Student: The target is a DUF4286 domain-containing protein from Bacteroidota: MYLQNVTFNIDTQAEVEFLSWMKTQHIPEIMATGLPTNFKILKLLTEVHNGGSTYSFQYAFETKQHYDIYEAIHFDGLIAKVDARYKGKYVFFASLLQEMDV

The starting nanobody is: QWQLVESGGGLVQAGGSLRLSCTASGFTVSNYHMGWYRQTAGNEREWVAAILISGIISYADSVKGRFTISRDNAKNTVYLQMNSLKPEDTAVYYCAAKKERILPTGPRETYWGQGTPVTVSS

This is the structural model for those sequences.
Amino acid sequence: MYLQNVTFNIDTQAEVEFLSWMKTQHIPEIMATGLPTNFKILKLLTEVHNGGSTYSFQYAFETKQHYDIYEAIHFDGLIAKVDARYKGKYVFFASLLQEMDV
Amino acid sequence: QWQLVESGGGLVQAGGSLRLSCTASGFTVSNYHMGWYRQTAGNEREWVAAILISGIISYADSVKGRFTISRDNAKNTVYLQMNSLKPEDTAVYYCAAKKERILPTGPRETYWGQGTPVTVSS
């Protein structure tokens, strides 16, 4: 299982509206690509507060191929929608993780 | 100078076929994710097909089974074979190249061609 972890730091004054938009509009659009199989929203609790809050949005992919297609074709357009709405109010970091057997 | 030049567009009757070409200069197509997009007036560009660096191929649902993307590395060219064309396929078709993302954040540059118009008459 492959996990795209997209971490946002969002200005606290935009935080509530950002989460609402993510849940009702943006995440549904991401899932509608048919490439991620599941998602999670996690709040970072152990952070230094500098006027922003940090959230991890995690998208599960069954195969590396599904992720590669998603990242190459859809991700830039989807993240551009975040930028169009929240420009100057956020930063983000994305990484790809693989679940390891232990 | 980096360039993508599309060719092969034109007027065709519904049910007909066209083959679009996209030739790159200044870079090697096999080092980029290559794709075809299309745009009608007043609308955003719509993704149509892609061939990734790895050779993975994917299509938008609206063109699956009718369109075929291919890459000829010797000619530094990507093709879109369009069969069973419909009036709804009428658009300007653009070739695009995207690098593999090196950094986990930040913008990724997309190189666009000038576009080649396709008109499908009913």
């Amino acid at each position: 299982m492959y996990l795209q972890n997209v971490t946002f730091n969002i200005d606290t004054q935009a935080e509530v509206e950002f989460l609402s938009w993510m849940k009702t509009q943006h995440i549904p659009e991401i899932m509608a690509t048919g490439l991620p199989t599941n998602f999670k929203i996690l709040k970072l609790l152990t952070e230094v507060h500098n006027g922003g809050s940090t959230y991890s949005f995690q998208y599960a992919f069954e195969t590396k191929q599904h992720y590669d297609i998603y990242e190459a074709i859809h991700f830039d357009g989807l993240i551009a929608k975040v930028d169009a709405r929240y420009k100057g109010k956020y930063v983000f970091f994305a990484s790809l993780l693989q679940e390891m057997d232990v | 100078q980096w360039q993508l030049v599309e060719s092969g567009g034109g007027l065709v009757q519904a049910g007909g076929s066209l083959r679009l070409s996209c030739t790159a200069s200044g870079f090697t197509v096999s080092n980029y994710h290559m794709g075809w997009y299309r745009q009608t007036a007043g609308n955003e560009r719509e993704w149509v097909a892609a061939i990734l660096i790895s050779g993975i191929i994917s299509y938008a649902d609206s063109v699956k089974g009718r369109f075929t993307i291919s890459r000829d590395n010797a000619k530094n060219t990507v093709y879109l074979q369009m069969n069973s064309l419909k009036p709804e396929d009428t658009a300007v078709y653009y070739c695009a190249a995207k690098k593999e993302r090196i950094l986990p954040t930040g913008p990724r540059e997309t190189y666009w061609g000038q576009g080649t118009p396709v008109t499908v008459s009913s």

How does it sit?

Tutor: All structures and binding effects here are computed rather than measured, and may be mistaken. Numbering runs sequentially along each chain, not by an antibody scheme. The binder's H33 in CDR1, framework W47, and A50, L52, I56 and S58 in CDR2 cover a helical stretch from target Q65 to I73. In CDR3, K98, R101 and R108 form salt bridges to the acidic patch of target E71 and D76, while P104 and T105 lie against a strand carrying target F92 and F93.

Student: What does G106T in CDR3 do?

Tutor: It comes out level in the prediction with the parent, meaning the best design so far. Neither glycine nor threonine touches the target steadily. Framework contacts appear with target H74 and K81, but the substitution is not kept.

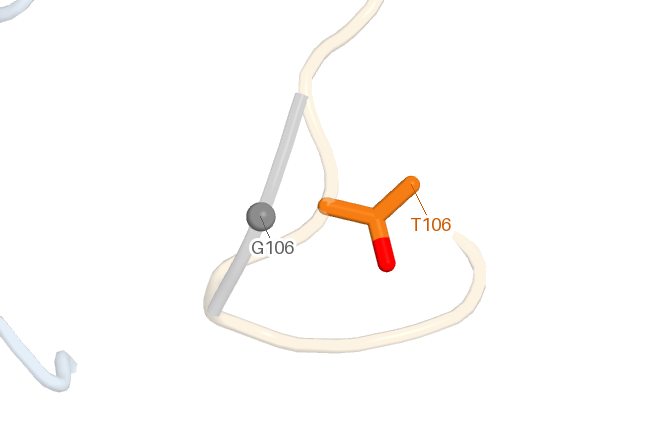
G106T has no target residue near enough to draw; close-ups show old side chains in gray, new ones in orange and target residues in blue. These views use one predicted model apiece and draw its polar contacts as dashes; some don't hold up in repeat predictions, and the text doesn't count them.

Student: And T105N/P107I/R108Q, in the same loop?

Tutor: This candidate comes out ahead in the prediction and becomes the parent. P107 has no lasting contact, whereas I107 nestles against target I79, A80, D83 and F92. Q108 gives up arginine's salt bridges but makes a backbone hydrogen bond to target D76. N105 only grazes the strand, and binder K98 gains contacts. Covering a largely hydrophobic patch with isoleucine plausibly helps, though the substitutions cannot be credited separately.

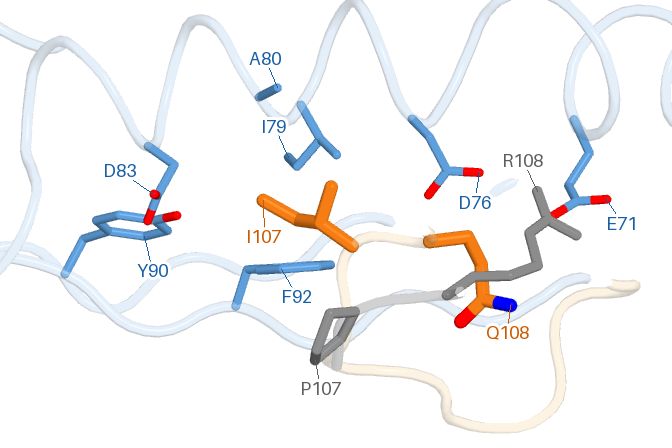
P107I and R108Q are shown with target residues including D76, I79, A80 and F92.

Student: What about P104G?

Tutor: The prediction is about even, so the parent stays. Glycine loses proline's packing against target F93 but keeps the backbone hydrogen bond to target A94, suggesting that the ring is dispensable here.

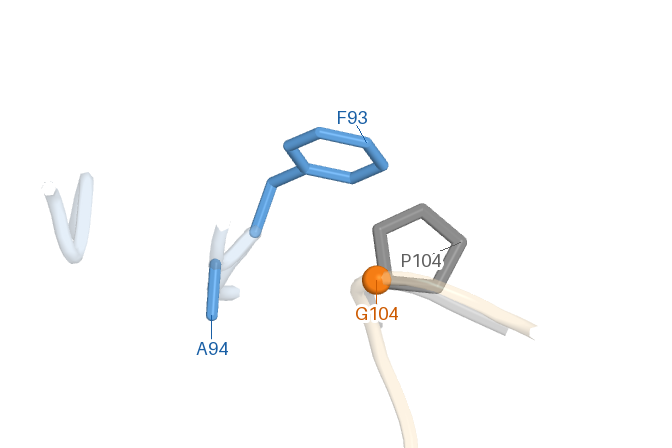
P104G is shown beside target F93 and A94.

Student: How does P104Y/N105T/I107V fare?

Tutor: It comes out behind in the prediction. Y104 trades target F93 for E71 and A94, and T105 hydrogen-bonds to the backbone of target F92. The shorter V107 no longer reaches F92, and binder Q108 lets go of target D76. Those losses may outweigh the gains.

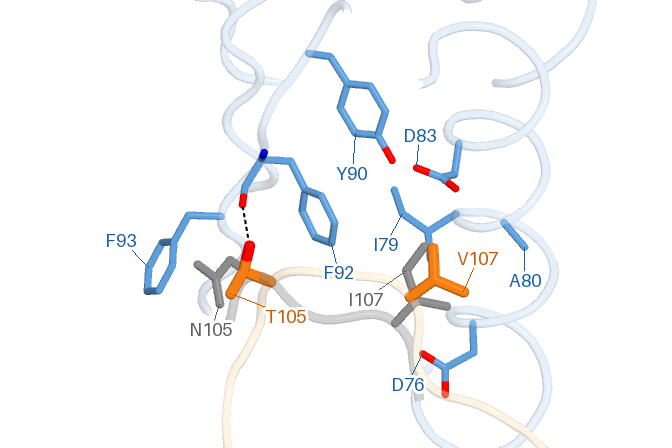
I107V and N105T appear with target residues including I79, A80, D83 and F92.

Student: What happens with I56K/S58Y/R101F, across CDR2 and CDR3?

Tutor: In the prediction it falls far behind, with no reliable placement on the target. In the parent, I56 and S58 rest on target I69, while R101 lies against F75 and pairs with E71 and D76. Phenylalanine cannot make those salt bridges, a possible cause, though the CDR2 changes may also contribute.

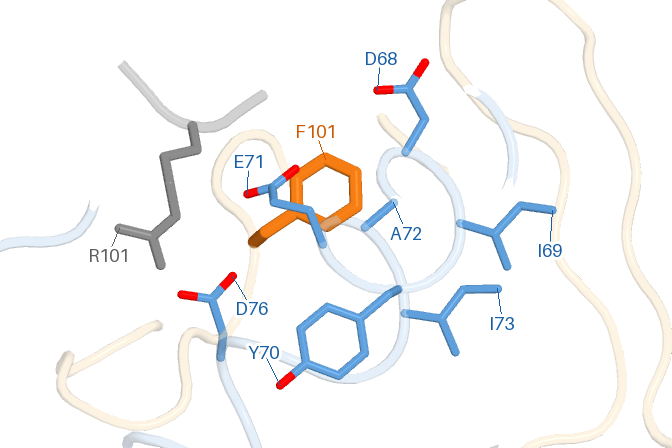
R101F is laid onto the parent's pose, near target residues including E71 and D76.

Student: And N105S/G106A?

Tutor: It ties in the prediction and is not carried forward. Old and new residues alike only brush the target around F92, so these small swaps probably have little to disturb.

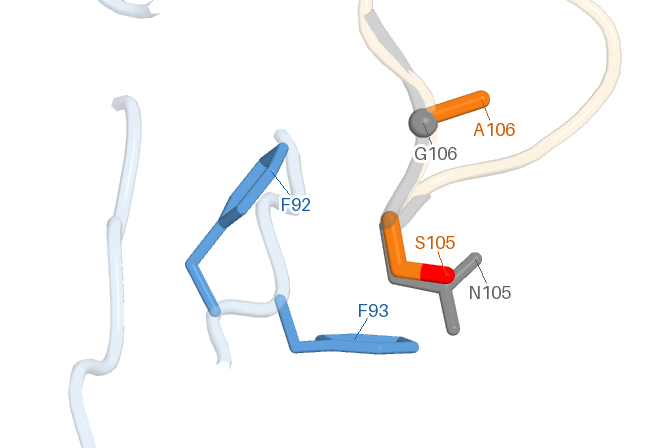
G106A and N105S are drawn with target F92 and F93.

Student: What about H33Y/I102R/Q108L?

Tutor: That candidate comes out far behind in the prediction. Y33 touches target A72 as histidine does, and position 102 still has no stable partner. L108 stays against target D76 but loses the backbone hydrogen bond. Leucine may suit that acidic neighbour poorly, but the contacts do not fully explain so large a drop.

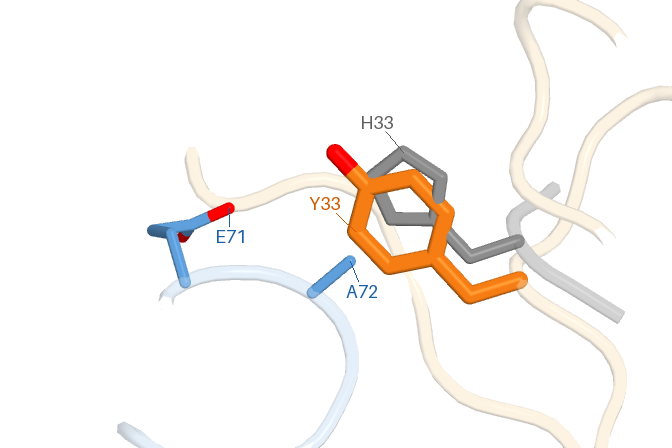
H33Y is shown beside target E71 and A72.

Student: How does H33F/S58D/P104L compare?

Tutor: The prediction puts it far behind. F33 adds target I73 to its contact with A72, D58 sets a charge against the target's hydrophobic I69, and L104 shifts its packing from target F93 to A94. Binder K98 and Q108 also stop packing against target D76. Partly burying aspartate could be costly, but no single cause is isolated.

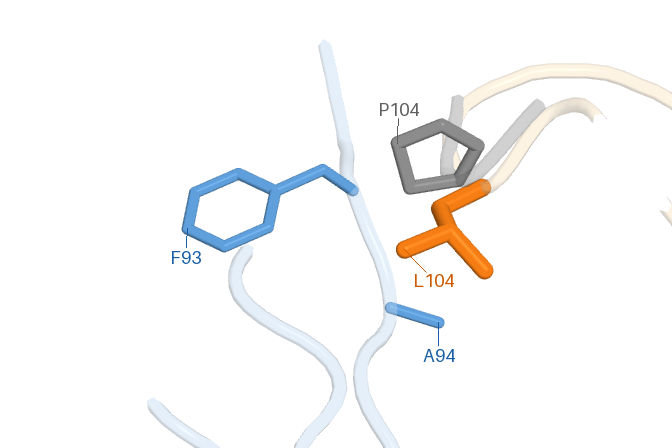
P104L appears with target F93 and A94.

Student: And R101Y/N105M/Q108S?

Tutor: It lands far behind in the prediction, and its position on the target is uncertain. The parent holds target D76 through both R101 and Q108, while N105 contributes little contact. Replacing those D76 partners, especially the charged one, is the likelier problem.

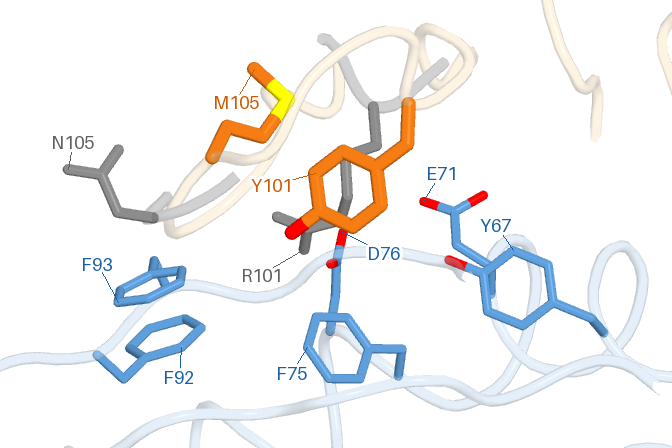
R101Y and N105M are shown with target residues including E71, F75, D76 and F92.

Student: What does L52I/N105D do?

Tutor: It comes out about level in the prediction, leaving the parent in place. In CDR2, isoleucine covers target D68 and A72 just as the similarly sized leucine does. D105, like asparagine, merely skims target F92 and F93.

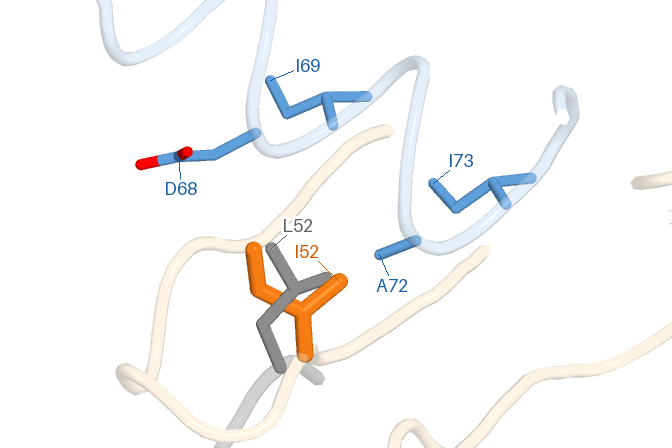
L52I is drawn with target D68, I69, A72 and I73.

Student: What about K98S/R101V/I107L?

Tutor: This one trails far behind in the prediction, without a dependable pose. In the parent, K98 hydrogen-bonds to the backbone of target E71 and A72 and joins R101 in pairing with D76. Serine and valine are short and uncharged, so they probably leave the acidic patch unsatisfied. The effect of leucine at 107 cannot be separated out.

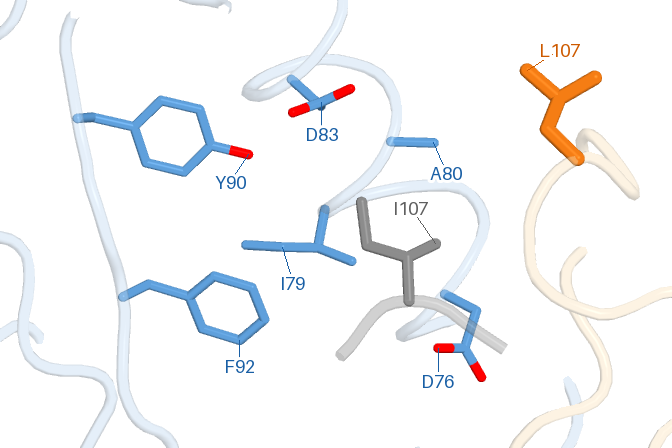
I107L is laid onto the parent's pose, among target residues including I79, A80 and F92.

Student: And G106T on the current parent?

Tutor: Here it comes out ahead in the prediction and is carried forward. Threonine, like glycine, only grazes target D76 and F92, so contacts do not explain the gain. Since the same substitution is neutral in the starting design, its value seems to depend on its neighbours; perhaps it steadies the loop that now carries I107.

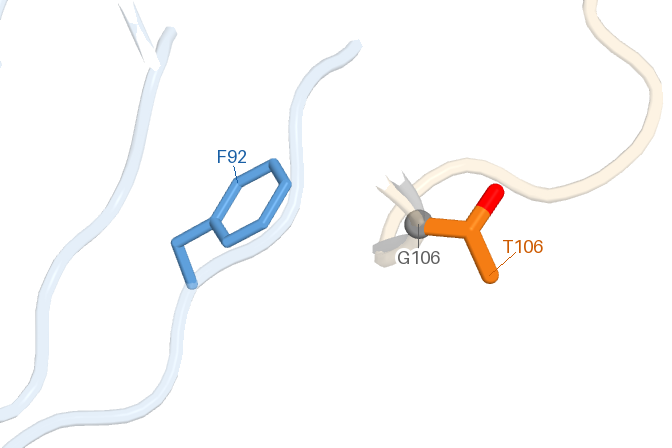
G106T is shown near target F92.

Student: How about I102E/T110L, both in CDR3?

Tutor: The pair comes out ahead in the prediction, giving a new parent. Neither position contacts the target consistently, before or after. An effect on loop shape or overall charge is possible, but that is conjecture.

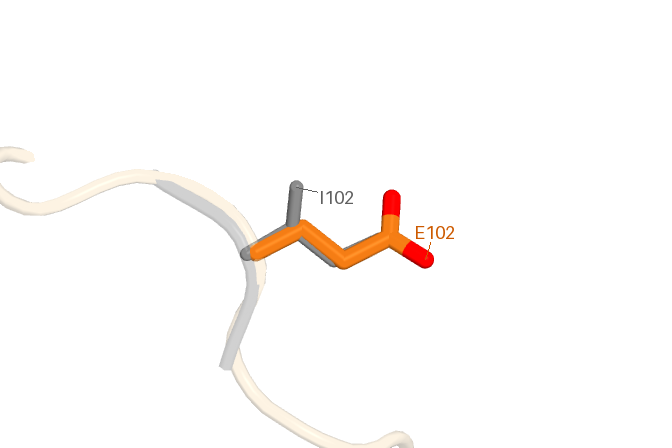
I102E is shown with no target residue near enough to draw.

Student: What does I56T/T106Y give?

Tutor: It falls behind in the prediction. T56 still meets target Q65 and I69, and Y106 makes only glancing contact, as threonine does. The smaller, more polar residue at 56 may cover I69 less well, but the unchanged partners leave the cause open.

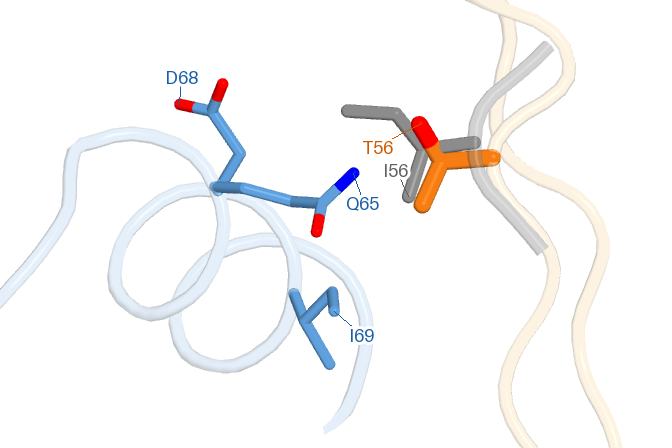
I56T appears with target Q65, D68 and I69.

Student: And R101Y alone?

Tutor: It comes out far behind in the prediction. Arginine's salt bridges to target E71 and D76 and its packing against F75 disappear, and tyrosine finds no steady partner. Binder K98 picks up a salt bridge to E71 without rescuing the candidate. This isolates position 101 and suggests that it needs a long, positive side chain.

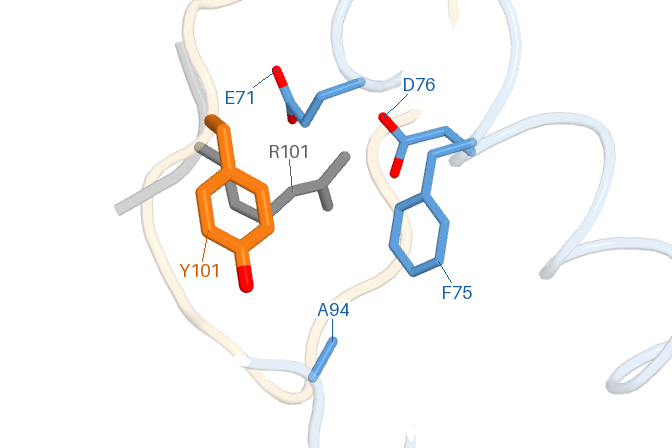
R101Y is drawn with target E71, F75, D76 and A94.

Student: What about S58F in CDR2?

Tutor: The prediction places it behind the parent. Phenylalanine keeps serine's contact with target I69 and also reaches L35, but binder E44 now lies near target E29, both negative. The bulky ring may nudge the nanobody into a less favorable position despite the added contact.

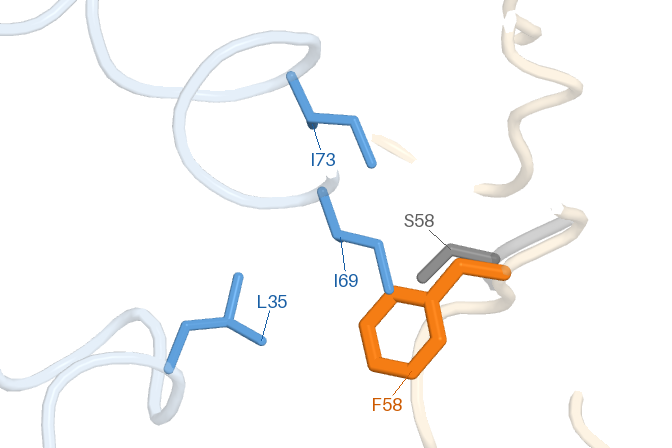
S58F is shown with target L35, I69 and I73.

Student: Which design is best overall?

Tutor: The one carrying I102E/T105N/G106T/P107I/R108Q/T110L, which comes out far ahead of the start in the prediction, with a confidently modelled interface: QWQLVESGGGLVQAGGSLRLSCTASGFTVSNYHMGWYRQTAGNEREWVAAILISGIISYADSVKGRFTISRDNAKNTVYLQMNSLKPEDTAVYYCAAKKERELPNTIQELYWGQGTPVTVSS

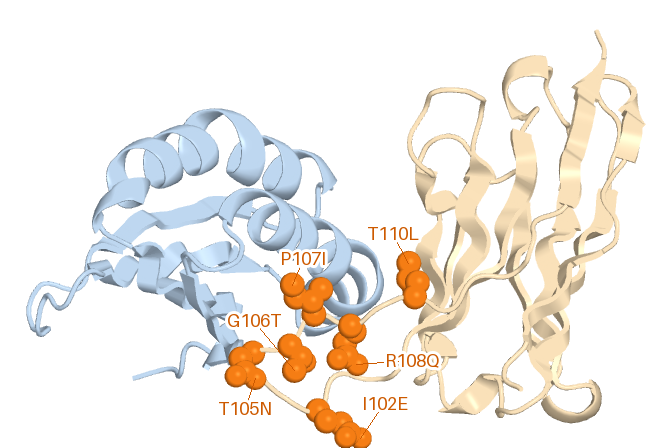
The final complex shows the target in pale blue and the binder in pale orange, with side chains that differ from the start as orange spheres.

Student: So what does this target want from a binder?

Tutor: The predictions favor long, positive side chains at binder 98 and 101, facing target E71 and D76, with the firmest evidence for R101. They also favor a loop with hydrophobic I107 against target I79, A80 and F92, threonine at 106, and Q108 hydrogen-bonding through its backbone to D76. E102 and L110 help as a pair, for unclear reasons.

Binder H33, W47, A50, I56 and leucine or isoleucine at 52 supply the packing over the target's helical face. Position 104 holds target A94 through its backbone, with proline or glycine, and 105 tolerates small polar residues. The predictions argue against replacing R101 or putting a bulky ring in place of S58 and, less directly, against larger rings at 33, polar residues at 56, a negative charge at 58 or a shorter side chain at 107.